# Fitting a nanobody to a glutaredoxin domain-containing protein

How does a binder cover oily side chains when charged ones lie all around them? This site on a glutaredoxin domain-containing protein mixes methionine, leucine and phenylalanine with many acidic residues, whose charges are costly to bury without a partner.

Target sequence: MNRIKVYTKDMCQACKMAKRVLTEGGVSFDEVFVDVHNDTETVEMLRLAGFRSFPVVMLDEDFDTAISGFHPPRLKAFIETVKEEA

Starting nanobody: QVQLQESGGGLVQAGGSLRLSCAASGRVTSLSVSGWYRQAPGKEREFVATILSGGSTYYADSVKGRFTISRDNAKNTVYLQMNSLKPEDTAVYYCAAVQKDRSRYRGGPPVDRLYWGQGTQVTVSS

In silico complex, binder last:
């Protein structure tokens, strides 16, 4: 199980960009595709956690530091953390 | 696997206070997210407050400054302190929580699962 997890949805350019930053940064991640129209439980879970937009990127299952939306500087900080602690 | 039980609801006059509790039982391991929603008759369910395992909190604008969410991890219990109550706060209040559980698919990774309580009625009279 990779340290980085990315929640994604269909037709999400920000999701594609976030995955590209992670891939180019040389880290592995687990992708969780969310069918936002049919997977109401996962959508409600993400909303309860305070996430307002896709993608949602987590490091080490830590909801408190998760990234909601496309934030290259925060993604790069996750990448640095994973690589420094490898 | 996890059962959530709300308590502390009731009838209170406007300007009054109530404290709701949500106790988790069953196969409780680690509740990563806990929070409260409410639903008034004829309306959609509305977010109220969330507390994350690391202590971060979030509130709906309609309750900021009046409601406080807190948690007692030793008791697996989440609280909602509701002050300065208004008739508009009248609703059924639902506890919700997220816990990582074993995947339904054997051999799969752990899955974040959302649990709901049954609700507790809060009625604020003018």

Every effect described here comes from comparing how modelled interfaces score, so structures and outcomes alike are computed, not measured.

Each mutant is made from the best design so far, called the reference, and compared with it. Mutated positions always belong to the binder, and numbering is sequential along each chain, not by an antibody scheme.

## 1. Positions 32, 52, 53 and 114

Problem: What follows from S to K at position 32, L to F at 52, S to N at 53 and L to F at 114? The old residues contact target F63 (from 32), A49, F63 and D64 (52), and E41 and E44 (114), while 53 grazes D64.

Solution: The mutant ranks lower. It has no reliable pose, so contacts cannot explain why.

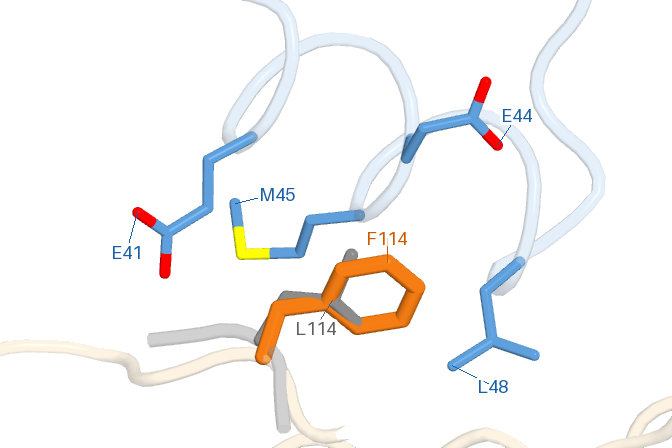
L to F at position 114, old side chain gray and new orange, with target E41, E44, M45 and L48 in blue. The close-ups each come from a single predicted structure, whose polar contacts are dashed; the text goes by what most predictions agree on, which may be fewer bonds.

## 2. Positions 50, 55, 112 and 113

Problem: Binder T50, G55 and D112 hydrogen-bond to target L48, D64 and Y7 respectively, and R113 pairs with target E41. What about T to N at position 50, G to D at 55, D to N at 112 and R to K at 113?

Solution: It scores about level with the reference, which stays. N50 keeps the bond to target L48, and N112 bonds to target E61 and touches F63. Binder D55 and K113 make no lasting contact, and K100 loses its salt bridge to target E61. Gains and losses may cancel.

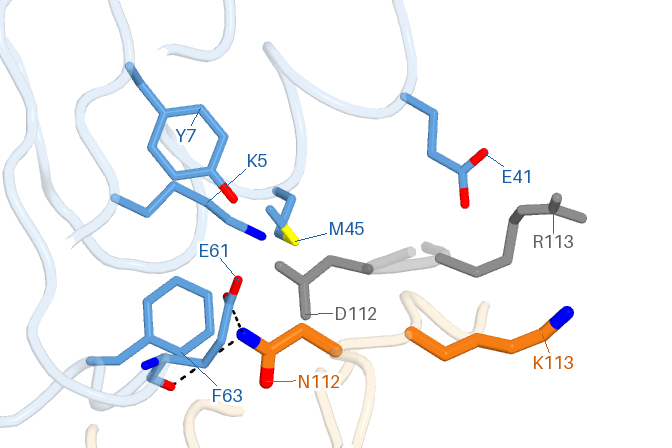
D to N at position 112 and R to K at 113, with target E41, E61 and F63.

## 3. Positions 50 and 114

Problem: Do rings suit here, with T to Y at position 50 and L to Y at 114? T50 bonds to the backbone of target L48, and L114 rests against target E41 and E44.

Solution: This mutant is far inferior by the score. Its placement is uncertain, and crowding is one possible cause.

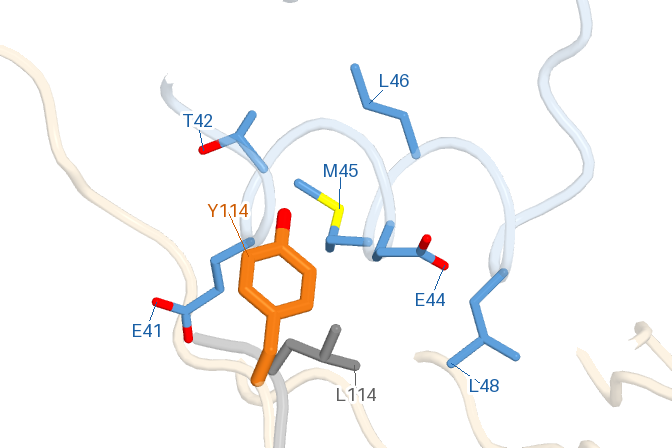
L to Y at position 114, overlaid on the reference pose, with target E41 and E44.

## 4. Positions 32, 54, 58 and 110

Problem: How do S to V at position 32, G to L at 54, Y to K at 58 and P to A at 110 fare? In order, the originals meet target F63, D64, A49 (faintly) and M1.

Solution: They score below the reference, leaving no dependable structure to show which mutation matters.

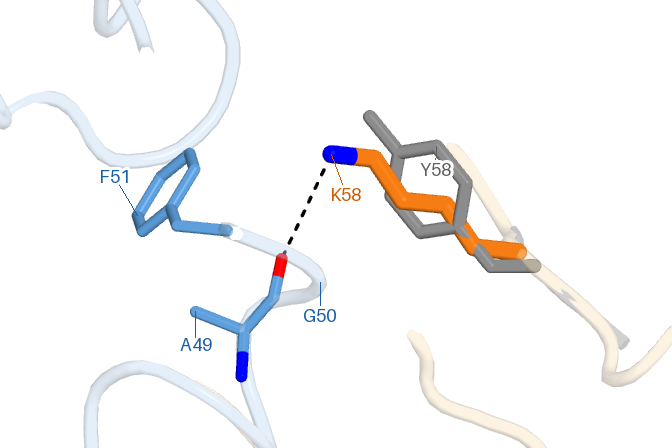
Y to K at position 58, with target A49, G50 and F51.

## 5. Positions 35, 52, 112 and 114

Problem: Binder G35 grazes target L48, while L52, D112 and L114 have partners that include target F63, Y7 and E41 respectively. What comes of G to F at position 35, L to N at 52, D to H at 112 and L to K at 114?

Solution: The design ranks far lower and cannot be placed confidently. Trading two leucines for polar residues may cost packing.

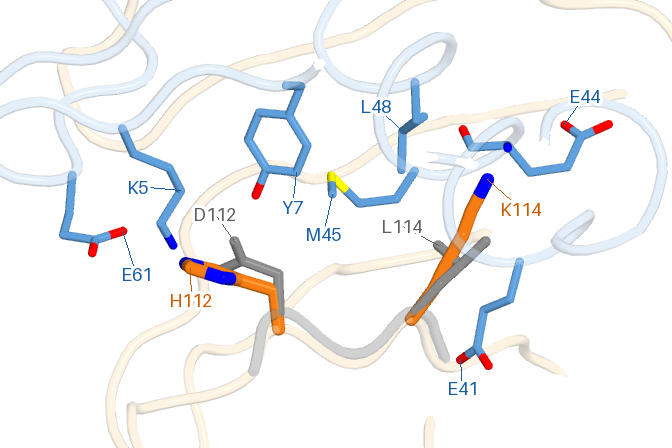
D to H at position 112 and L to K at 114, overlaid on the reference pose, with target Y7, E41 and E61.

## 6. Positions 52 and 53

Problem: L52 lies against target A49, F63 and D64, and S53 skims that aspartate. What do L to I at position 52 and S to P at 53 do?

Solution: The pair ranks lower. The pose is unresolved, though either mutation could distort the CDR2 loop.

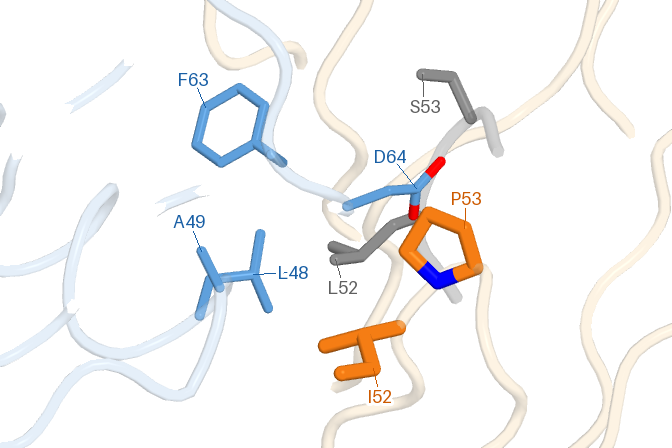
L to I at position 52 and S to P at 53, with target A49, F63 and D64.

## 7. Positions 33 and 96

Problem: Is more hydrocarbon useful, with V to L at position 33 and A to L at 96? V33 touches target L48, A49 and F63, and A96 just reaches target L48.

Solution: By the score, the mutant is inferior. No trustworthy pose emerges, perhaps because space is tight.

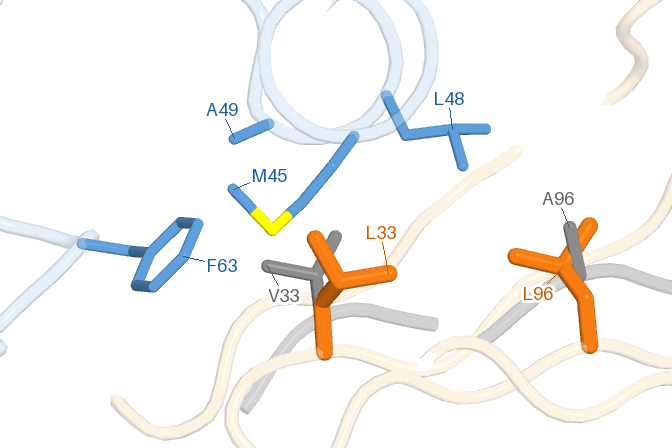
V to L at position 33 and A to L at 96, with target L48, A49 and F63.

## 8. Positions 50, 56, 110 and 113

Problem: What happens with T to W at position 50, S to K at 56, P to S at 110 and R to H at 113? The originals engage target L48, D64, M1 and E41 respectively.

Solution: It scores far below the reference, with its pose in doubt. Hydrogen bonds and a salt bridge may be lost together.

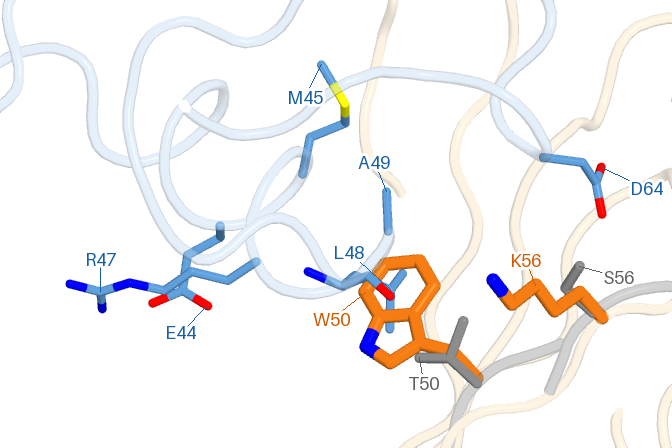
T to W at position 50 and S to K at 56, overlaid on the reference pose, with target L48 and D64.

## 9. Positions 50 and 54

Problem: T50 bonds to target L48, and the backbone of G54 to target D64. Where do T to Y at position 50 and G to N at 54 lead?

Solution: The mutant ranks far lower, without a credible pose. Every mutant with a ring at 50 falls steeply, suggesting limited room.

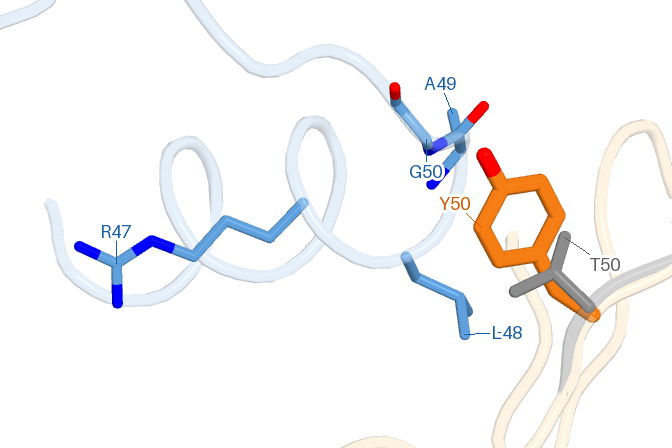
T to Y at position 50, overlaid on the reference pose, with target R47, L48 and A49.

## 10. Positions 52, 96, 109 and 110

Problem: What of L to E at position 52, A to S at 96, P to E at 109 and P to L at 110? L52 covers target A49, F63 and D64, and A96 brushes target L48. Both prolines meet target M1, P109 only lightly.

Solution: The result is far inferior by the score. Its contacts are uncertain, but E52 could repel target D64.

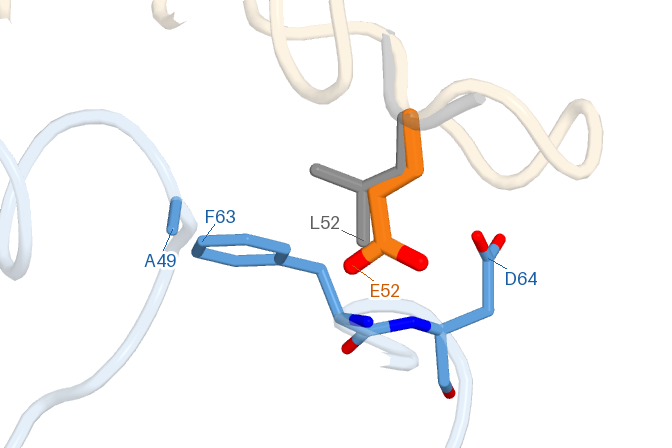
L to E at position 52, overlaid on the reference pose, with target A49, F63 and D64.

## 11. Positions 54, 100, 102 and 113

Problem: G54 bonds to target D64, binder K100 and R113 pair with target E61 and E41, and R102 has no stable partner. How do G to R at position 54, K to L at 100, and R to E at both 102 and 113 compare?

Solution: They score far below the reference and yield no firm pose. Losing positive charge plausibly suits this acidic surface poorly.

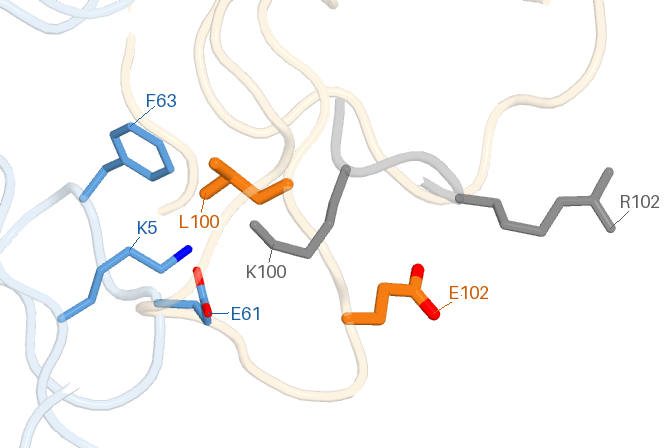
K to L at position 100 and R to E at 102, overlaid on the reference pose, with target K5 and E61.

## 12. Positions 50 and 52

Problem: T50 meets target L48, and L52 target A49, F63 and D64. Can T to Q at position 50 and L to H at 52 serve?

Solution: This pair ranks far lower. With no convincing pose, the cause remains open.

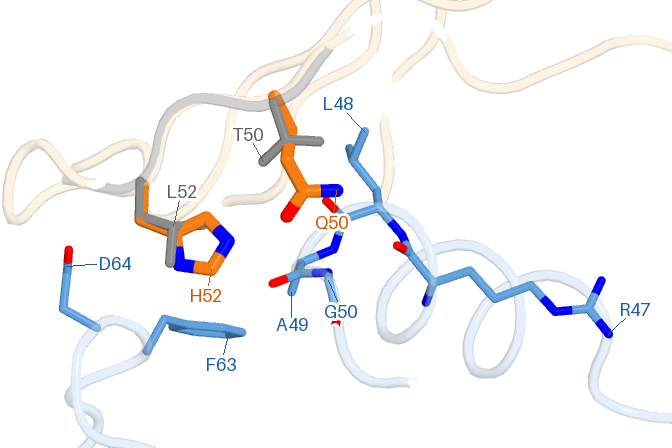
T to Q at position 50 and L to H at 52, overlaid on the reference pose, with target L48, F63 and D64.

## 13. Positions 33 and 54

Problem: What results from V to Y at position 33 and G to N at 54? V33 nestles among target L48, A49 and F63, while G54 bonds to target D64.

Solution: The mutant scores below the reference. Its geometry is unreliable, but tyrosine may be too large at 33.

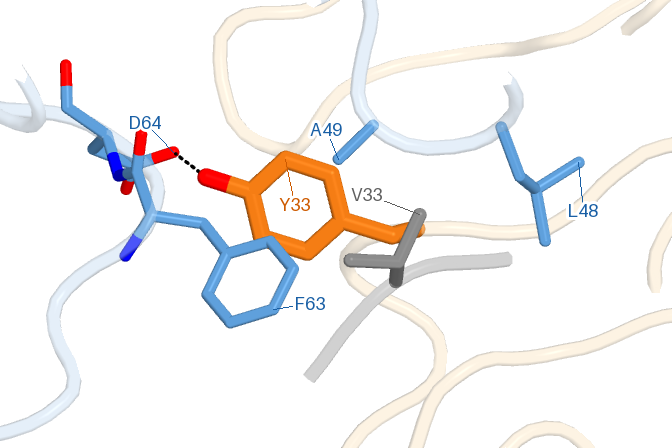
V to Y at position 33, with target L48, A49 and F63.

## 14. Positions 54 and 112

Problem: G54 bonds to target D64, and D112 bonds to target Y7 close to the like charge of E61. What do G to R at position 54 and D to F at 112 bring?

Solution: The mutant ranks higher and becomes the reference. R54 keeps the backbone bond and adds a salt bridge to target D62. F112 settles against target M45, E61 and F63, probably exchanging repulsion for packing. Neither mutation is tested alone, so the credit cannot be divided.

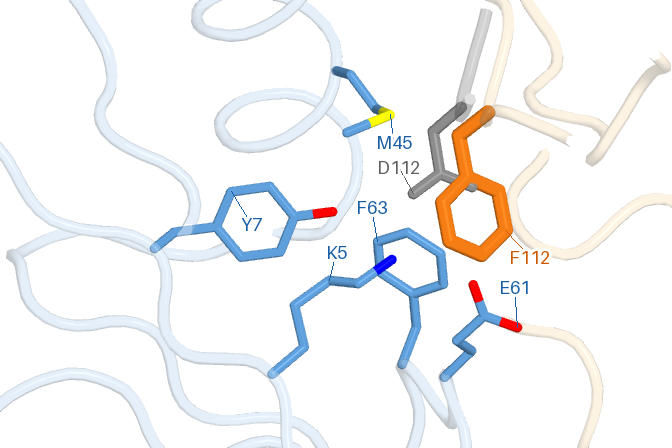
D to F at position 112, with target Y7, M45, E61 and F63.

## 15. Positions 100 and 112

Problem: K100 pairs with target E61, and F112 spans target M45, E61 and F63. How about K to L at position 100 and F to S at 112?

Solution: It is inferior by the score. L100 touches target E61 without a salt bridge, and S112 reaches only target M45 and F63. Either loss could be responsible.

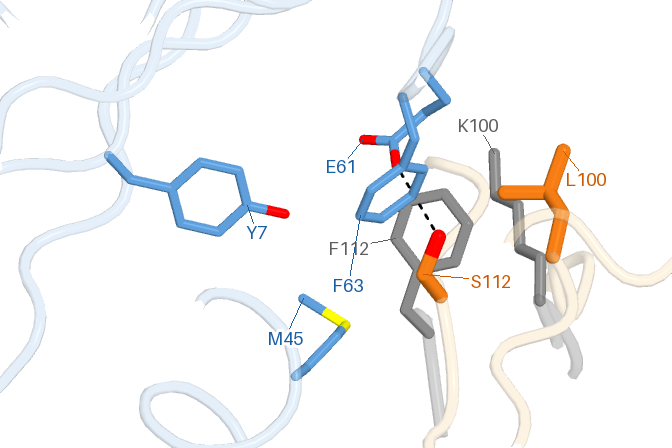
K to L at position 100 and F to S at 112, with target M45, E61 and F63.

## 16. Positions 56 and 112

Problem: S56 now only skims target D64, while F112 lies on target M45, E61 and F63. What changes with S to A at position 56 and F to Y at 112?

Solution: The design ranks lower. A56 remains marginal. Y112 keeps the packing and hydrogen-bonds to target E61, but binder K100 loses its salt bridge there, so the hydroxyl may compete for that carboxylate.

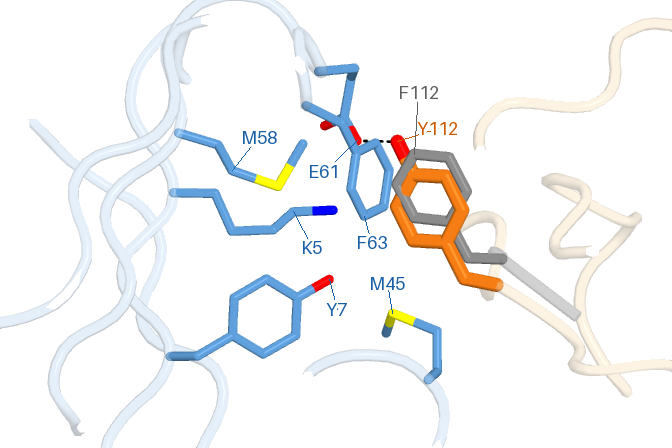
F to Y at position 112, with target M45, E61 and F63.

## 17. Positions 100, 105, 107 and 109

Problem: What is the effect of K to R at position 100, Y to I at 105, G to A at 107 and P to E at 109? Only K100 has a steady partner, target E61.

Solution: The mutant scores far above the reference and replaces it. R100 preserves the salt bridge, A107 meets target D30, and binder P110 now leans on target V32. I105 grazes target M1, and E109 target K5 and V32. The CDR3 loop may sit more snugly, though no single mutation is isolated.

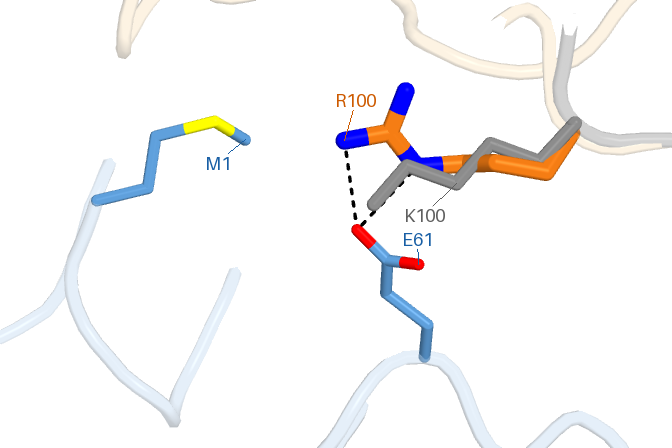
K to R at position 100, with target M1 and E61.

## 18. Positions 56, 96, 104 and 110

Problem: How do S to Y at position 56, A to F at 96, R to Q at 104 and P to M at 110 perform? The first three originals brush target D64, L48 and M1 respectively, and P110 rests on target V32.

Solution: They rank far lower, with no secure pose. Added bulk or a loosened loop could be the cause.

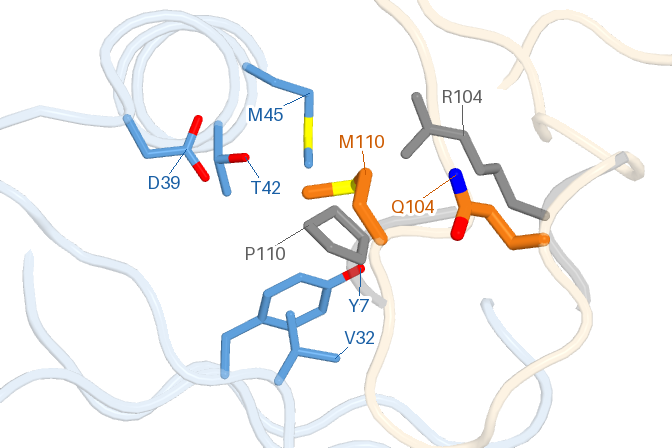
P to M at position 110 and R to Q at 104, with target Y7, V32 and D39.

## 19. Positions 56 and 113

Problem: S56 hardly reaches target D64, and R113 forms a salt bridge with target E41. What follows S to T at position 56 and R to V at 113?

Solution: The mutant is far inferior by the score. T56 and its neighbours gain hydrogen bonds to target D64, but the salt bridge disappears, as does packing against target D30 and V32. These losses together probably outweigh the gains.

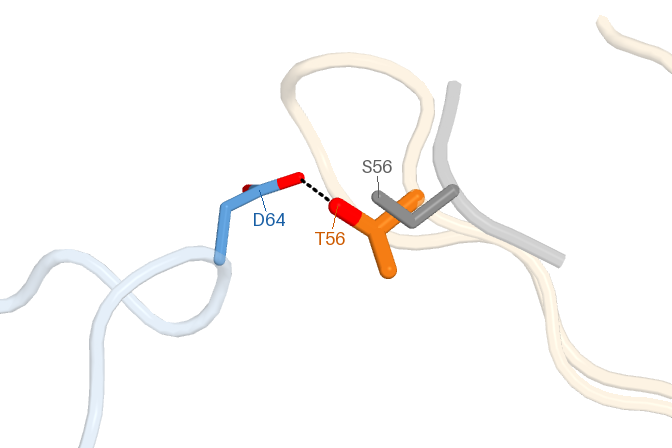
S to T at position 56, with target D64.

## What this target wants

The best design is mutant 17, which retains the mutations of mutant 14. It ranks far higher than the start and has a confidently predicted interface.

Final sequence: QVQLQESGGGLVQAGGSLRLSCAASGRVTSLSVSGWYRQAPGKEREFVATILSRGSTYYADSVKGRFTISRDNAKNTVYLQMNSLKPEDTAVYYCAAVQRDRSRIRAGEPVFRLYWGQGTQVTVSS

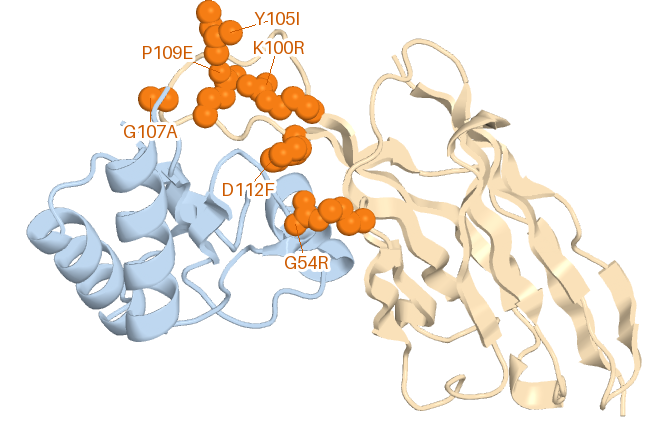
The final complex, with the target pale blue, the binder pale orange and side chains that differ from the start as orange spheres.

The predictions favor nonpolar cover for target M45, L48, A49 and F63, supplied by binder V33, Y37, V98 and F112. Around this patch they favor positive partners for the target's acids: binder R54 for D62, R100 for E61 and R113 for E41. The last bridge may be replaceable, since mutant 2 loses it and holds level. Binder T50 and S53 add hydrogen bonds, L52 and L114 provide packing, and A107 and P110 extend the contact to target D30 and V32.

Because mutations always come in groups, the cautions are tentative. The predictions favor keeping position 50 small and polar, retaining leucine at 52 and 114, avoiding extra bulk at 33 and 96, and not giving up a salt bridge merely to add hydrogen bonds.